Student: The target is ribosome maturation factor RimM from a Dehalococcoidia bacterium.

Target sequence: MTRSERTQAPVTIPDDHVVVGVIIGAWGLRGDVKVQAHSDYPDRFAPGSSVYLDNERCDILRVHGHKVGYVVGLDGVPDRTSAELLRGKTLTVPASELPSLDDDTFFYFDIIDMAVRTTSGESLGRIEEILSSGGNDVYIVRGAGKEVLIPAARDYINEVDVESGVMTVSLPEGYLD

Starting antibody Fv: VH: QVQLQQPGTDLVKPGASVKLSCKASGYTFTYNDVHWVKQRPGQGLEWIGNIIPVFDTTNQNEKFKNKATLTVDKSSSTAYMHLSSLTSEDSAVYYCAIDIDILEYWGQGTTLTVSS VL: DIVMTQSQKFMSTSVGDRVSVTCKASQNLYDDLAWYQQKPGQSPKALIYSISSRQSGVPDRFTGSGSGTDFTLTISDVQSEDLTEYFCEQDVGFPYTFGGGTKLEIK

This is the structural model for those sequences.
Amino acid sequence: MTRSERTQAPVTIPDDHVVVGVIIGAWGLRGDVKVQAHSDYPDRFAPGSSVYLDNERCDILRVHGHKVGYVVGLDGVPDRTSAELLRGKTLTVPASELPSLDDDTFFYFDIIDMAVRTTSGESLGRIEEILSSGGNDVYIVRGAGKEVLIPAARDYINEVDVESGVMTVSLPEGYLD
Amino acid sequence: QVQLQQPGTDLVKPGASVKLSCKASGYTFTYNDVHWVKQRPGQGLEWIGNIIPVFDTTNQNEKFKNKATLTVDKSSSTAYMHLSSLTSEDSAVYYCAIDIDILEYWGQGTTLTVSS
Amino acid sequence: DIVMTQSQKFMSTSVGDRVSVTCKASQNLYDDLAWYQQKPGQSPKALIYSISSRQSGVPDRFTGSGSGTDFTLTISDVQSEDLTEYFCEQDVGFPYTFGGGTKLEIK
Repeated sequence: MTRSERTQAPVTIPDDHVVVGVIIGAWGLRGDVKVQAHSDYPDRFAPGSSVYLDNERCDILRVHGHKVGYVVGLDGVPDRTSAELLRGKTLTVPASELPSLDDDTFFYFDIIDMAVRTTSGESLGRIEEILSSGGNDVYIVRGAGKEVLIPAARDYINEVDVESGVMTVSLPEGYLD
Repeated sequence: QVQLQQPGTDLVKPGASVKLSCKASGYTFTYNDVHWVKQRPGQGLEWIGNIIPVFDTTNQNEKFKNKATLTVDKSSSTAYMHLSSLTSEDSAVYYCAIDIDILEYWGQGTTLTVSS
Repeated sequence: DIVMTQSQKFMSTSVGDRVSVTCKASQNLYDDLAWYQQKPGQSPKALIYSISSRQSGVPDRFTGSGSGTDFTLTISDVQSEDLTEYFCEQDVGFPYTFGGGTKLEIK
């Protein structure tokens, strides 16, 4: 499928999407792109999966590892010239498609009141509520200015240290706007 | 610490097969490609291929298509390369390496000798 | 396949000199050029990636330069431990390919 029209304004991430990677350049001659992955869960980039580029759905055709994450072949990107034009663009997915934390399931009382920090050390507040949904639970973090909603998914949750009472999260650029 | 452990030597007869191993530790094996590289004495390095454990997919140098088969055992964090129909041309040091940067961590290599 | 050519198999130099190892690719590599060092009996060691970026722990005397199809590894103030073999490598496409190597020897 060809890409649809785009605005000239900065790319706005849909409220129900999360960033899973940033295109940092082209690789090879077939239109593959180097992706700095935001997530440690790479089956999101498996061939046959879909991501969004400029808010349009793109199927993933090819993937292999590279030092900066992955090299990904995207449907609709036929050559290196086209791939070079995508440098700096973000790949997103709907939040509903994020994997759950089944292996790291925690009791409610262990999670409530945990301090939440970014991987860069910025404090976001403490977990005051947990919203149950049909997909992932959502942690409501307050106390550092703005309310932040964090899906209980591996793409967001870097580390949960119940003993110290600290949760470390990885958030896409602009998520706190 | 990232480590890739390979047996030091293997001696085999012409026409036989061999399965070379590369045991990984100190990183997430499932998410990082394992590459195999051949080095014959007095000759350069040849990339054989890679295997991506999480996707169970390979990319392979056409030169080695009918010579080498790459597999992984995720439960033991071990990569394998099966070499078939061995000849003296297959006598070489075989390295495994991982691409966290550009082939940053290398095993010590297995010296394969195919007796003539 | 992308052919990587290191035209000099051997180069003579002395401790304290400046030496340049060259590498030519059969097509544009963009940024995807690396340099490796290999000492006798050891596995390759990554020195430079993305043409000019030094790997962690690599001394400042190693510098990479070039663009397109022509690349250079320069060693300033050569040390005795630098008298070994160097390979260039491309990772712009499969199969990855290496240069034939250049061995630095005592003059």

All structures and binding effects here are computed, not measured.

Numbering each chain sequentially, the first trial is heavy-chain N59R, in CDR-H2. What is its expected effect?

Tutor: The starting design, our baseline, has no reliable pose, so N59's contacts are unknown. Binding is likely impaired. The variant's placement is also uncertain, leaving no structural explanation.

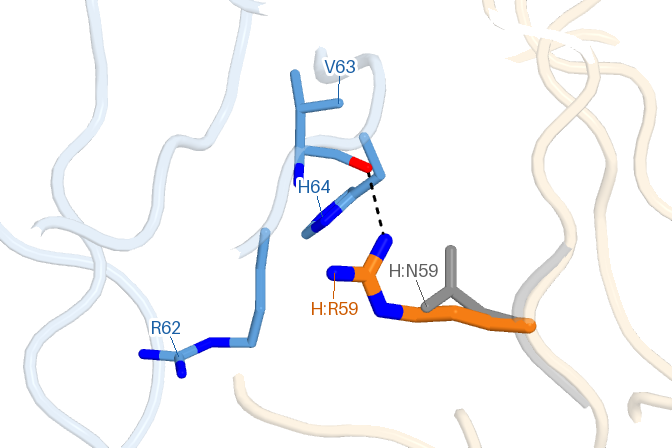
Heavy-chain N59R near target R62, V63 and H64, with the old binder overlaid on the new pose (old side chain gray, new orange, target blue). Throughout, dashed lines are the polar contacts of just the one model drawn; the discussion ignores those that don't recur across predictions.

Student: True or false: light-chain Y49W, S50T and V92R together would cost some binding.

Tutor: True, binding is predicted to drop. Two side chains grow and a third gains a positive charge, but neither version docks convincingly, and no single change can be blamed.

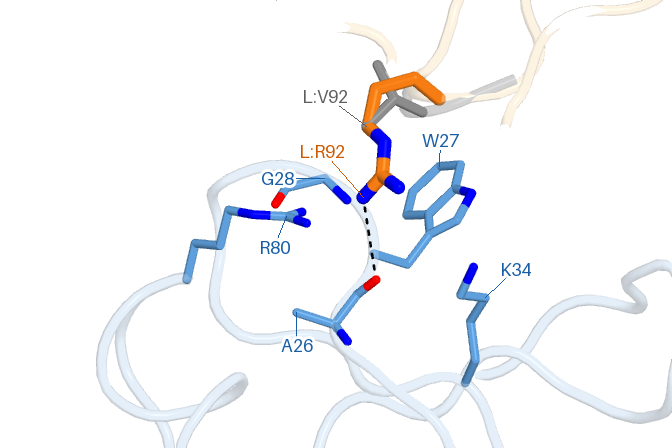
Light-chain V92R with target A26, W27, G28, K34 and R80.

Student: Does combining heavy-chain Y31V, F55L and D101Y enhance affinity?

Tutor: No, predicted affinity is diminished. CDR-H1 and CDR-H2 each lose a ring, while CDR-H3 trades an acid for one. Contacts are unclear before and after.

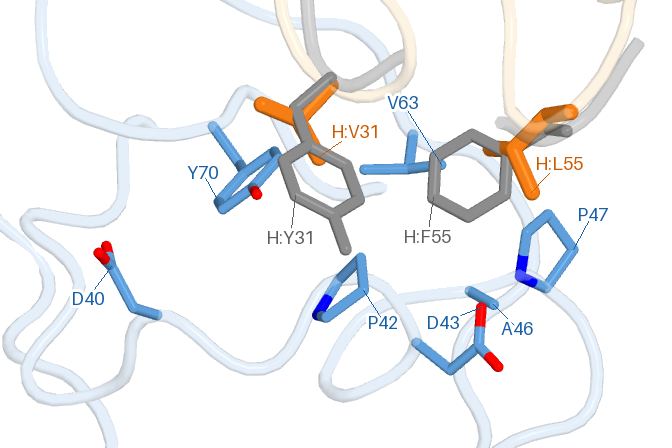
Heavy-chain F55L and Y31V with target P42, D43, V63 and Y70, among others.

Student: Does light-chain F94V, in CDR-L3, weaken or strengthen binding?

Tutor: It weakens it in the model. Valine offers less hydrophobic surface, which may matter, though neither residue can be placed reliably against the target.

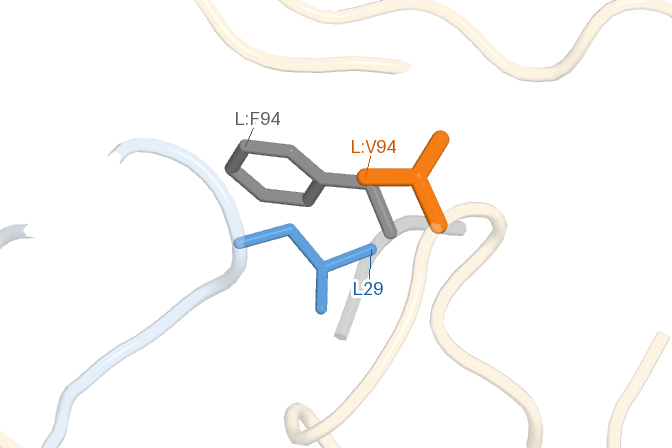
Light-chain F94V near target L29, with the old binder overlaid on the new pose.

Student: What is expected from heavy-chain F55L with light-chain Y30Q?

Tutor: Likely poorer binding than the baseline. Both changes remove aromatic rings, but their effects can't be separated, and the pose remains unresolved.

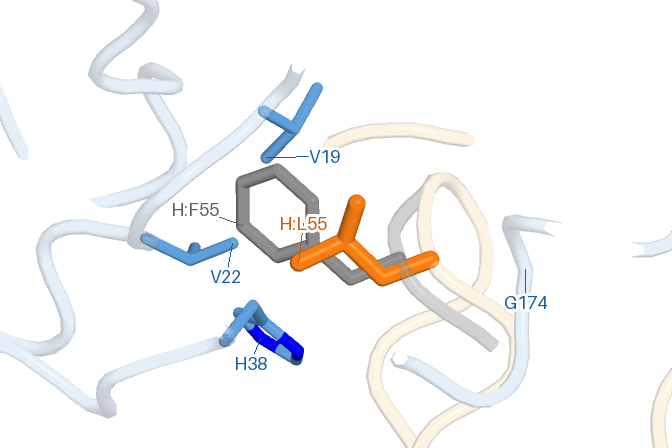
Heavy-chain F55L near target V19, V22 and H38, with the old binder overlaid on the new pose.

Student: True or false: light-chain F94Y would sacrifice some binding.

Tutor: True, a loss is predicted. Tyrosine keeps the ring and adds only a hydroxyl, so being aromatic seems insufficient here. No dependable pose shows why.

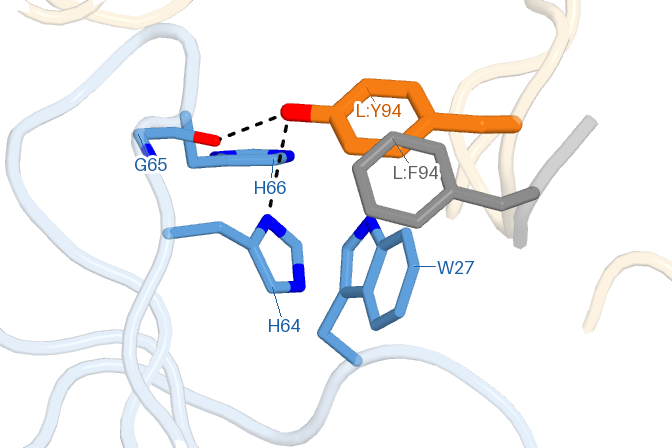
Light-chain F94Y with target W27, H64, G65 and H66.

Student: Does heavy-chain V54W, in CDR-H2, raise affinity?

Tutor: No, computed affinity is comparable, and the change is not kept. A pose does emerge, with W54 resting on target P42 and hydrogen-bonding to D43, but those contacts bring no clear gain.

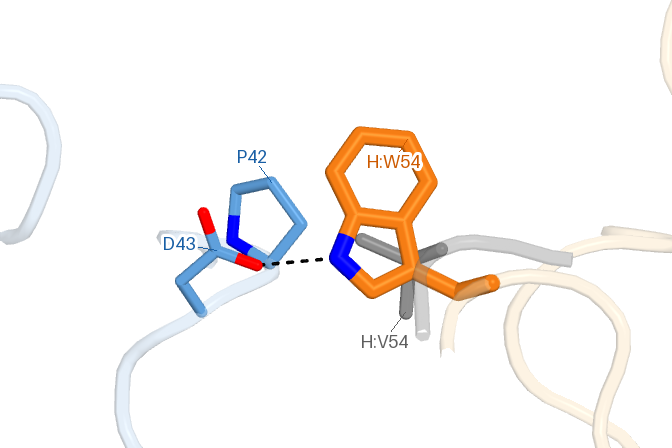
Heavy-chain V54W with target P42 and D43.

Student: Is binding weaker or stronger with heavy-chain T57V, in the same loop?

Tutor: T57 has no established contacts. Binding is predicted to strengthen, making this the new baseline. The complex now has a credible pose, with V57 against target P47. Replacing threonine's hydroxyl with a methyl keeps the shape and probably suits proline's nonpolar ring better.

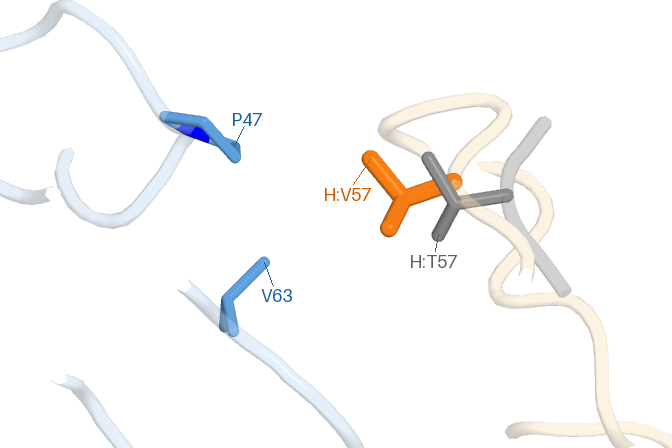
Heavy-chain T57V with target P47 and V63.

Student: On that baseline, how should light-chain F94S fare?

Tutor: F94 lies against target W27 and H64. With serine, binding is likely impaired, and the pose becomes uncertain. Since valine and tyrosine also do worse, the site seems to prefer a large ring without a polar tip.

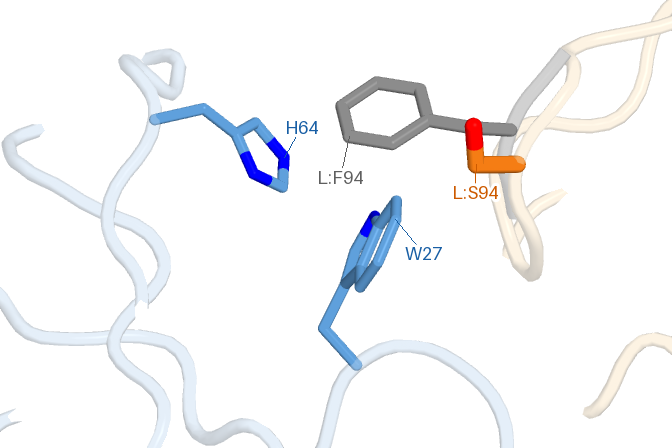
Light-chain F94S with target W27 and H64.

Student: True or false: heavy-chain D99Q with light-chain Y30Q and F94Q would reduce binding.

Tutor: Heavy-chain D99 grazes target H66 and K67. Light-chain Y30 leans on target L29 and R80, and F94 on W27 and H64. True, and the predicted loss is large. No reliable pose survives. Removing two packed rings is a plausible cause, though D99Q may contribute.

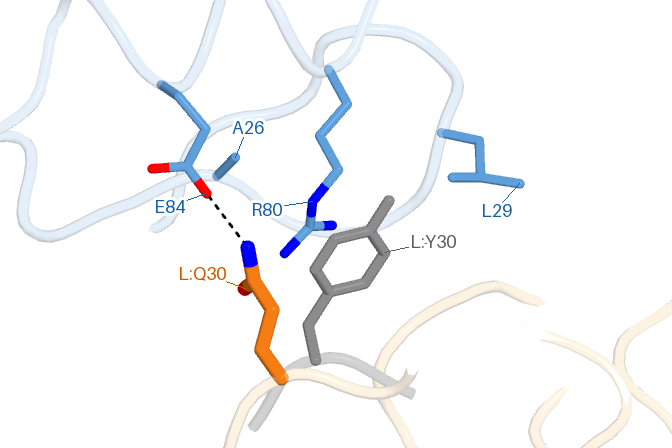
Light-chain Y30Q with target A26, L29, R80 and E84.

Student: Do heavy-chain I52R and F55L together improve affinity?

Tutor: I52 just brushes target H64 and G65, while F55 nestles among D43, F45, A46, V63 and Y70. No, modelled affinity falls and the placement becomes doubtful. Leucine may underfill that site, or arginine may be too long and charged for its own. F55L appears only alongside other changes, so its share is unknown.

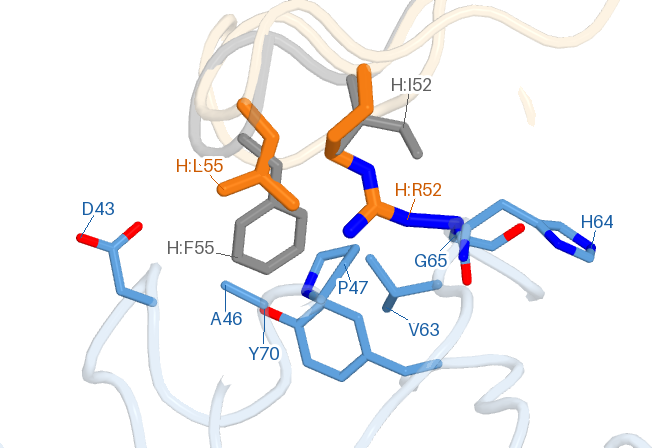
Heavy-chain F55L and I52R with target V63, H64, G65 and Y70, among others.

Student: Do light-chain D32R and D91E weaken or strengthen binding?

Tutor: D32 lightly contacts target K34, and D91 has a backbone hydrogen bond to target W27. The pair is predicted to weaken binding greatly, leaving no trustworthy pose. Arginine may repel K34, and the longer glutamate may fit poorly in CDR-L3.

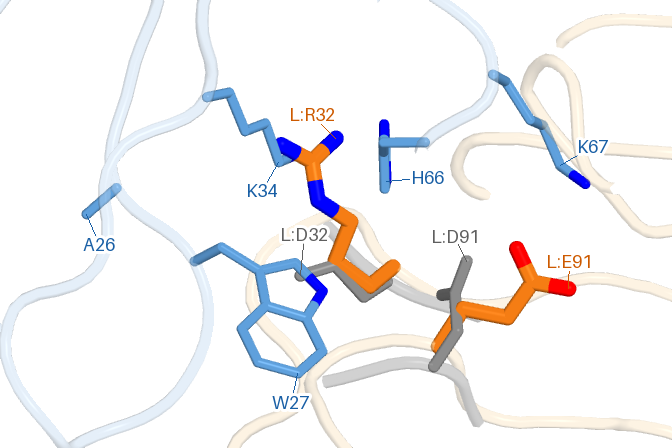
Light-chain D32R and D91E near target W27, K34, H66 and K67, with the variant overlaid on the earlier design's pose.

Student: What is the expected outcome of heavy-chain V54I?

Tutor: V54 only skims target D43 and Y70. Binding is likely improved, and the change joins the baseline. I54 sits against target P42 and D43. One extra carbon probably closes a small gap. Tryptophan reaches the same residues without a clear gain on the starting design, so fit may matter more than bulk.

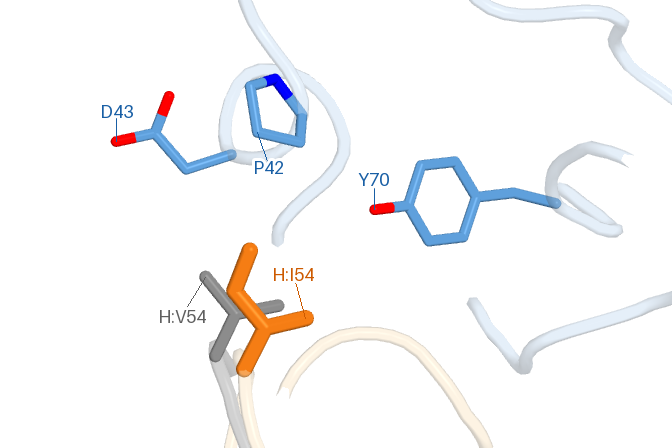
Heavy-chain V54I with target P42, D43 and Y70.

Student: True or false: heavy-chain D99N with light-chain V92F would cost binding.

Tutor: D99 makes slight contact with target K67, and V92 shares a backbone-to-backbone hydrogen bond with target G28. False; a gain is predicted, and both carry forward. N99 now presses against K67, while F92 covers G28 and L29. The ring may bury more of that loop, and closer contact may offset the lost charge beside lysine. Neither change is tested alone.

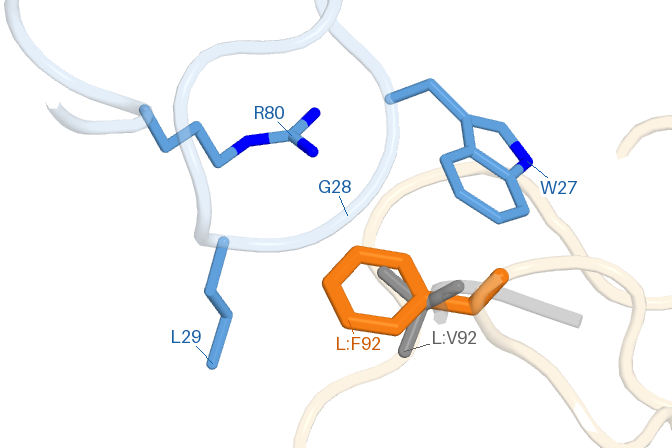
Light-chain V92F with target W27, G28, L29 and R80.

Student: Do heavy-chain V34T and I52L with light-chain G93E enhance affinity?

Tutor: V34 has no consistent target contact, I52 grazes target G65 and Y70, and G93 grazes target W27. Yes, predicted affinity is enhanced, and all three enter the baseline. L52 fits against target H64 and Y70, while T34 stays clear of the target and E93 still only brushes W27. Leucine's different branching may give a snugger fit, but the credit belongs to the group.

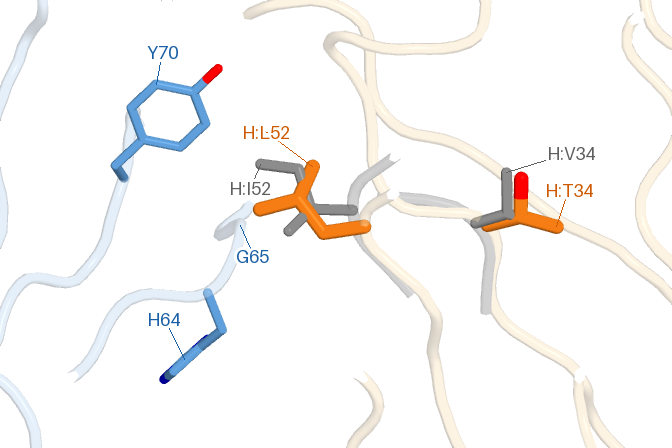
Heavy-chain I52L and V34T with target H64, G65 and Y70.

Student: Does light-chain S53N, in CDR-L2, weaken or strengthen binding?

Tutor: S53 makes no lasting contact with the target. Neither; predicted binding is steady, and the baseline stands. N53 doesn't engage the target either, which probably explains the indifference.

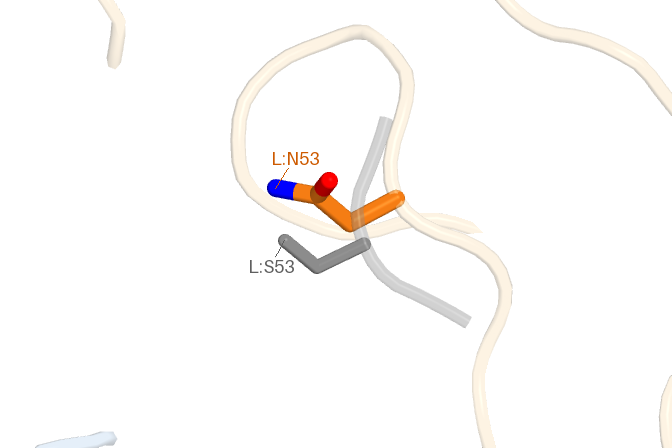
Light-chain S53N, with no target residue close enough to be drawn.

Student: Which design comes out best overall?

Tutor: The one carrying heavy-chain V34T, I52L, V54I, T57V and D99N with light-chain V92F and G93E. It is predicted to bind far better than the start, with a confidently modelled interface.

Final design: VH: QVQLQQPGTDLVKPGASVKLSCKASGYTFTYNDTHWVKQRPGQGLEWIGNILPIFDVTNQNEKFKNKATLTVDKSSSTAYMHLSSLTSEDSAVYYCAINIDILEYWGQGTTLTVSS VL: DIVMTQSQKFMSTSVGDRVSVTCKASQNLYDDLAWYQQKPGQSPKALIYSISSRQSGVPDRFTGSGSGTDFTLTISDVQSEDLTEYFCEQDFEFPYTFGGGTKLEIK

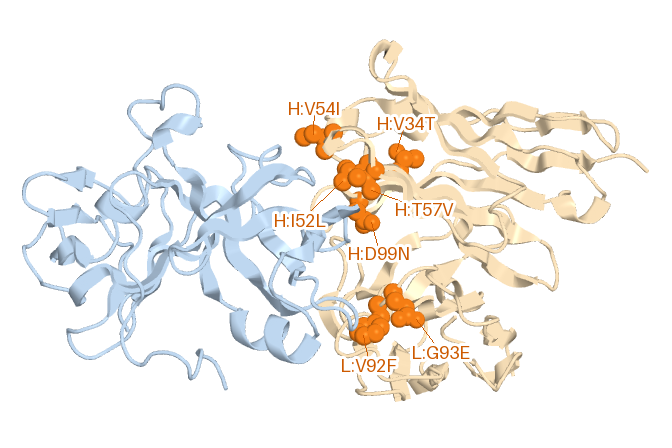
The whole final complex, target pale blue and binder pale orange, with side chains that differ from the start as orange spheres.

Student: What does this target want from a binder?

Tutor: The predictions favor two patches of mostly hydrophobic packing, with polar contacts between them.

One patch meets CDR-H2. Heavy-chain F55 sits among target D43, F45, A46, V63 and Y70, flanked by aliphatic side chains: L52 on H64 and Y70, I54 on D43, and V57 on P47. Valine at 57 and isoleucine at 54 are the gains shown individually. Nearby, heavy-chain Y31 rests on target P42.

The other patch meets light-chain aromatics: F94 on target W27 and H64, Y96 on W27, F92 on G28 and L29, and Y30 on R80. Phenylalanine at 94 outperforms each single replacement tried.

The target's lysines are met by acids. K67 forms salt bridges with heavy-chain E104 and light-chain E89, hydrogen-bonds to light-chain Y36, and lies against heavy-chain N99. Target K34 pairs with light-chain D32. Short acids also supply hydrogen bonds, light-chain D91 to target H66 and heavy-chain D33 to the backbone of target G65. Most of these roles rest on the modelled structure alone.

The predictions argue against shrinking light-chain F94 or making it polar. More tentatively, since these changes come in groups, they disfavor losing the rings at heavy-chain 55 and light-chain 30, lengthening light-chain D91, and placing arginine at heavy-chain 52 or light-chain 32 and 92.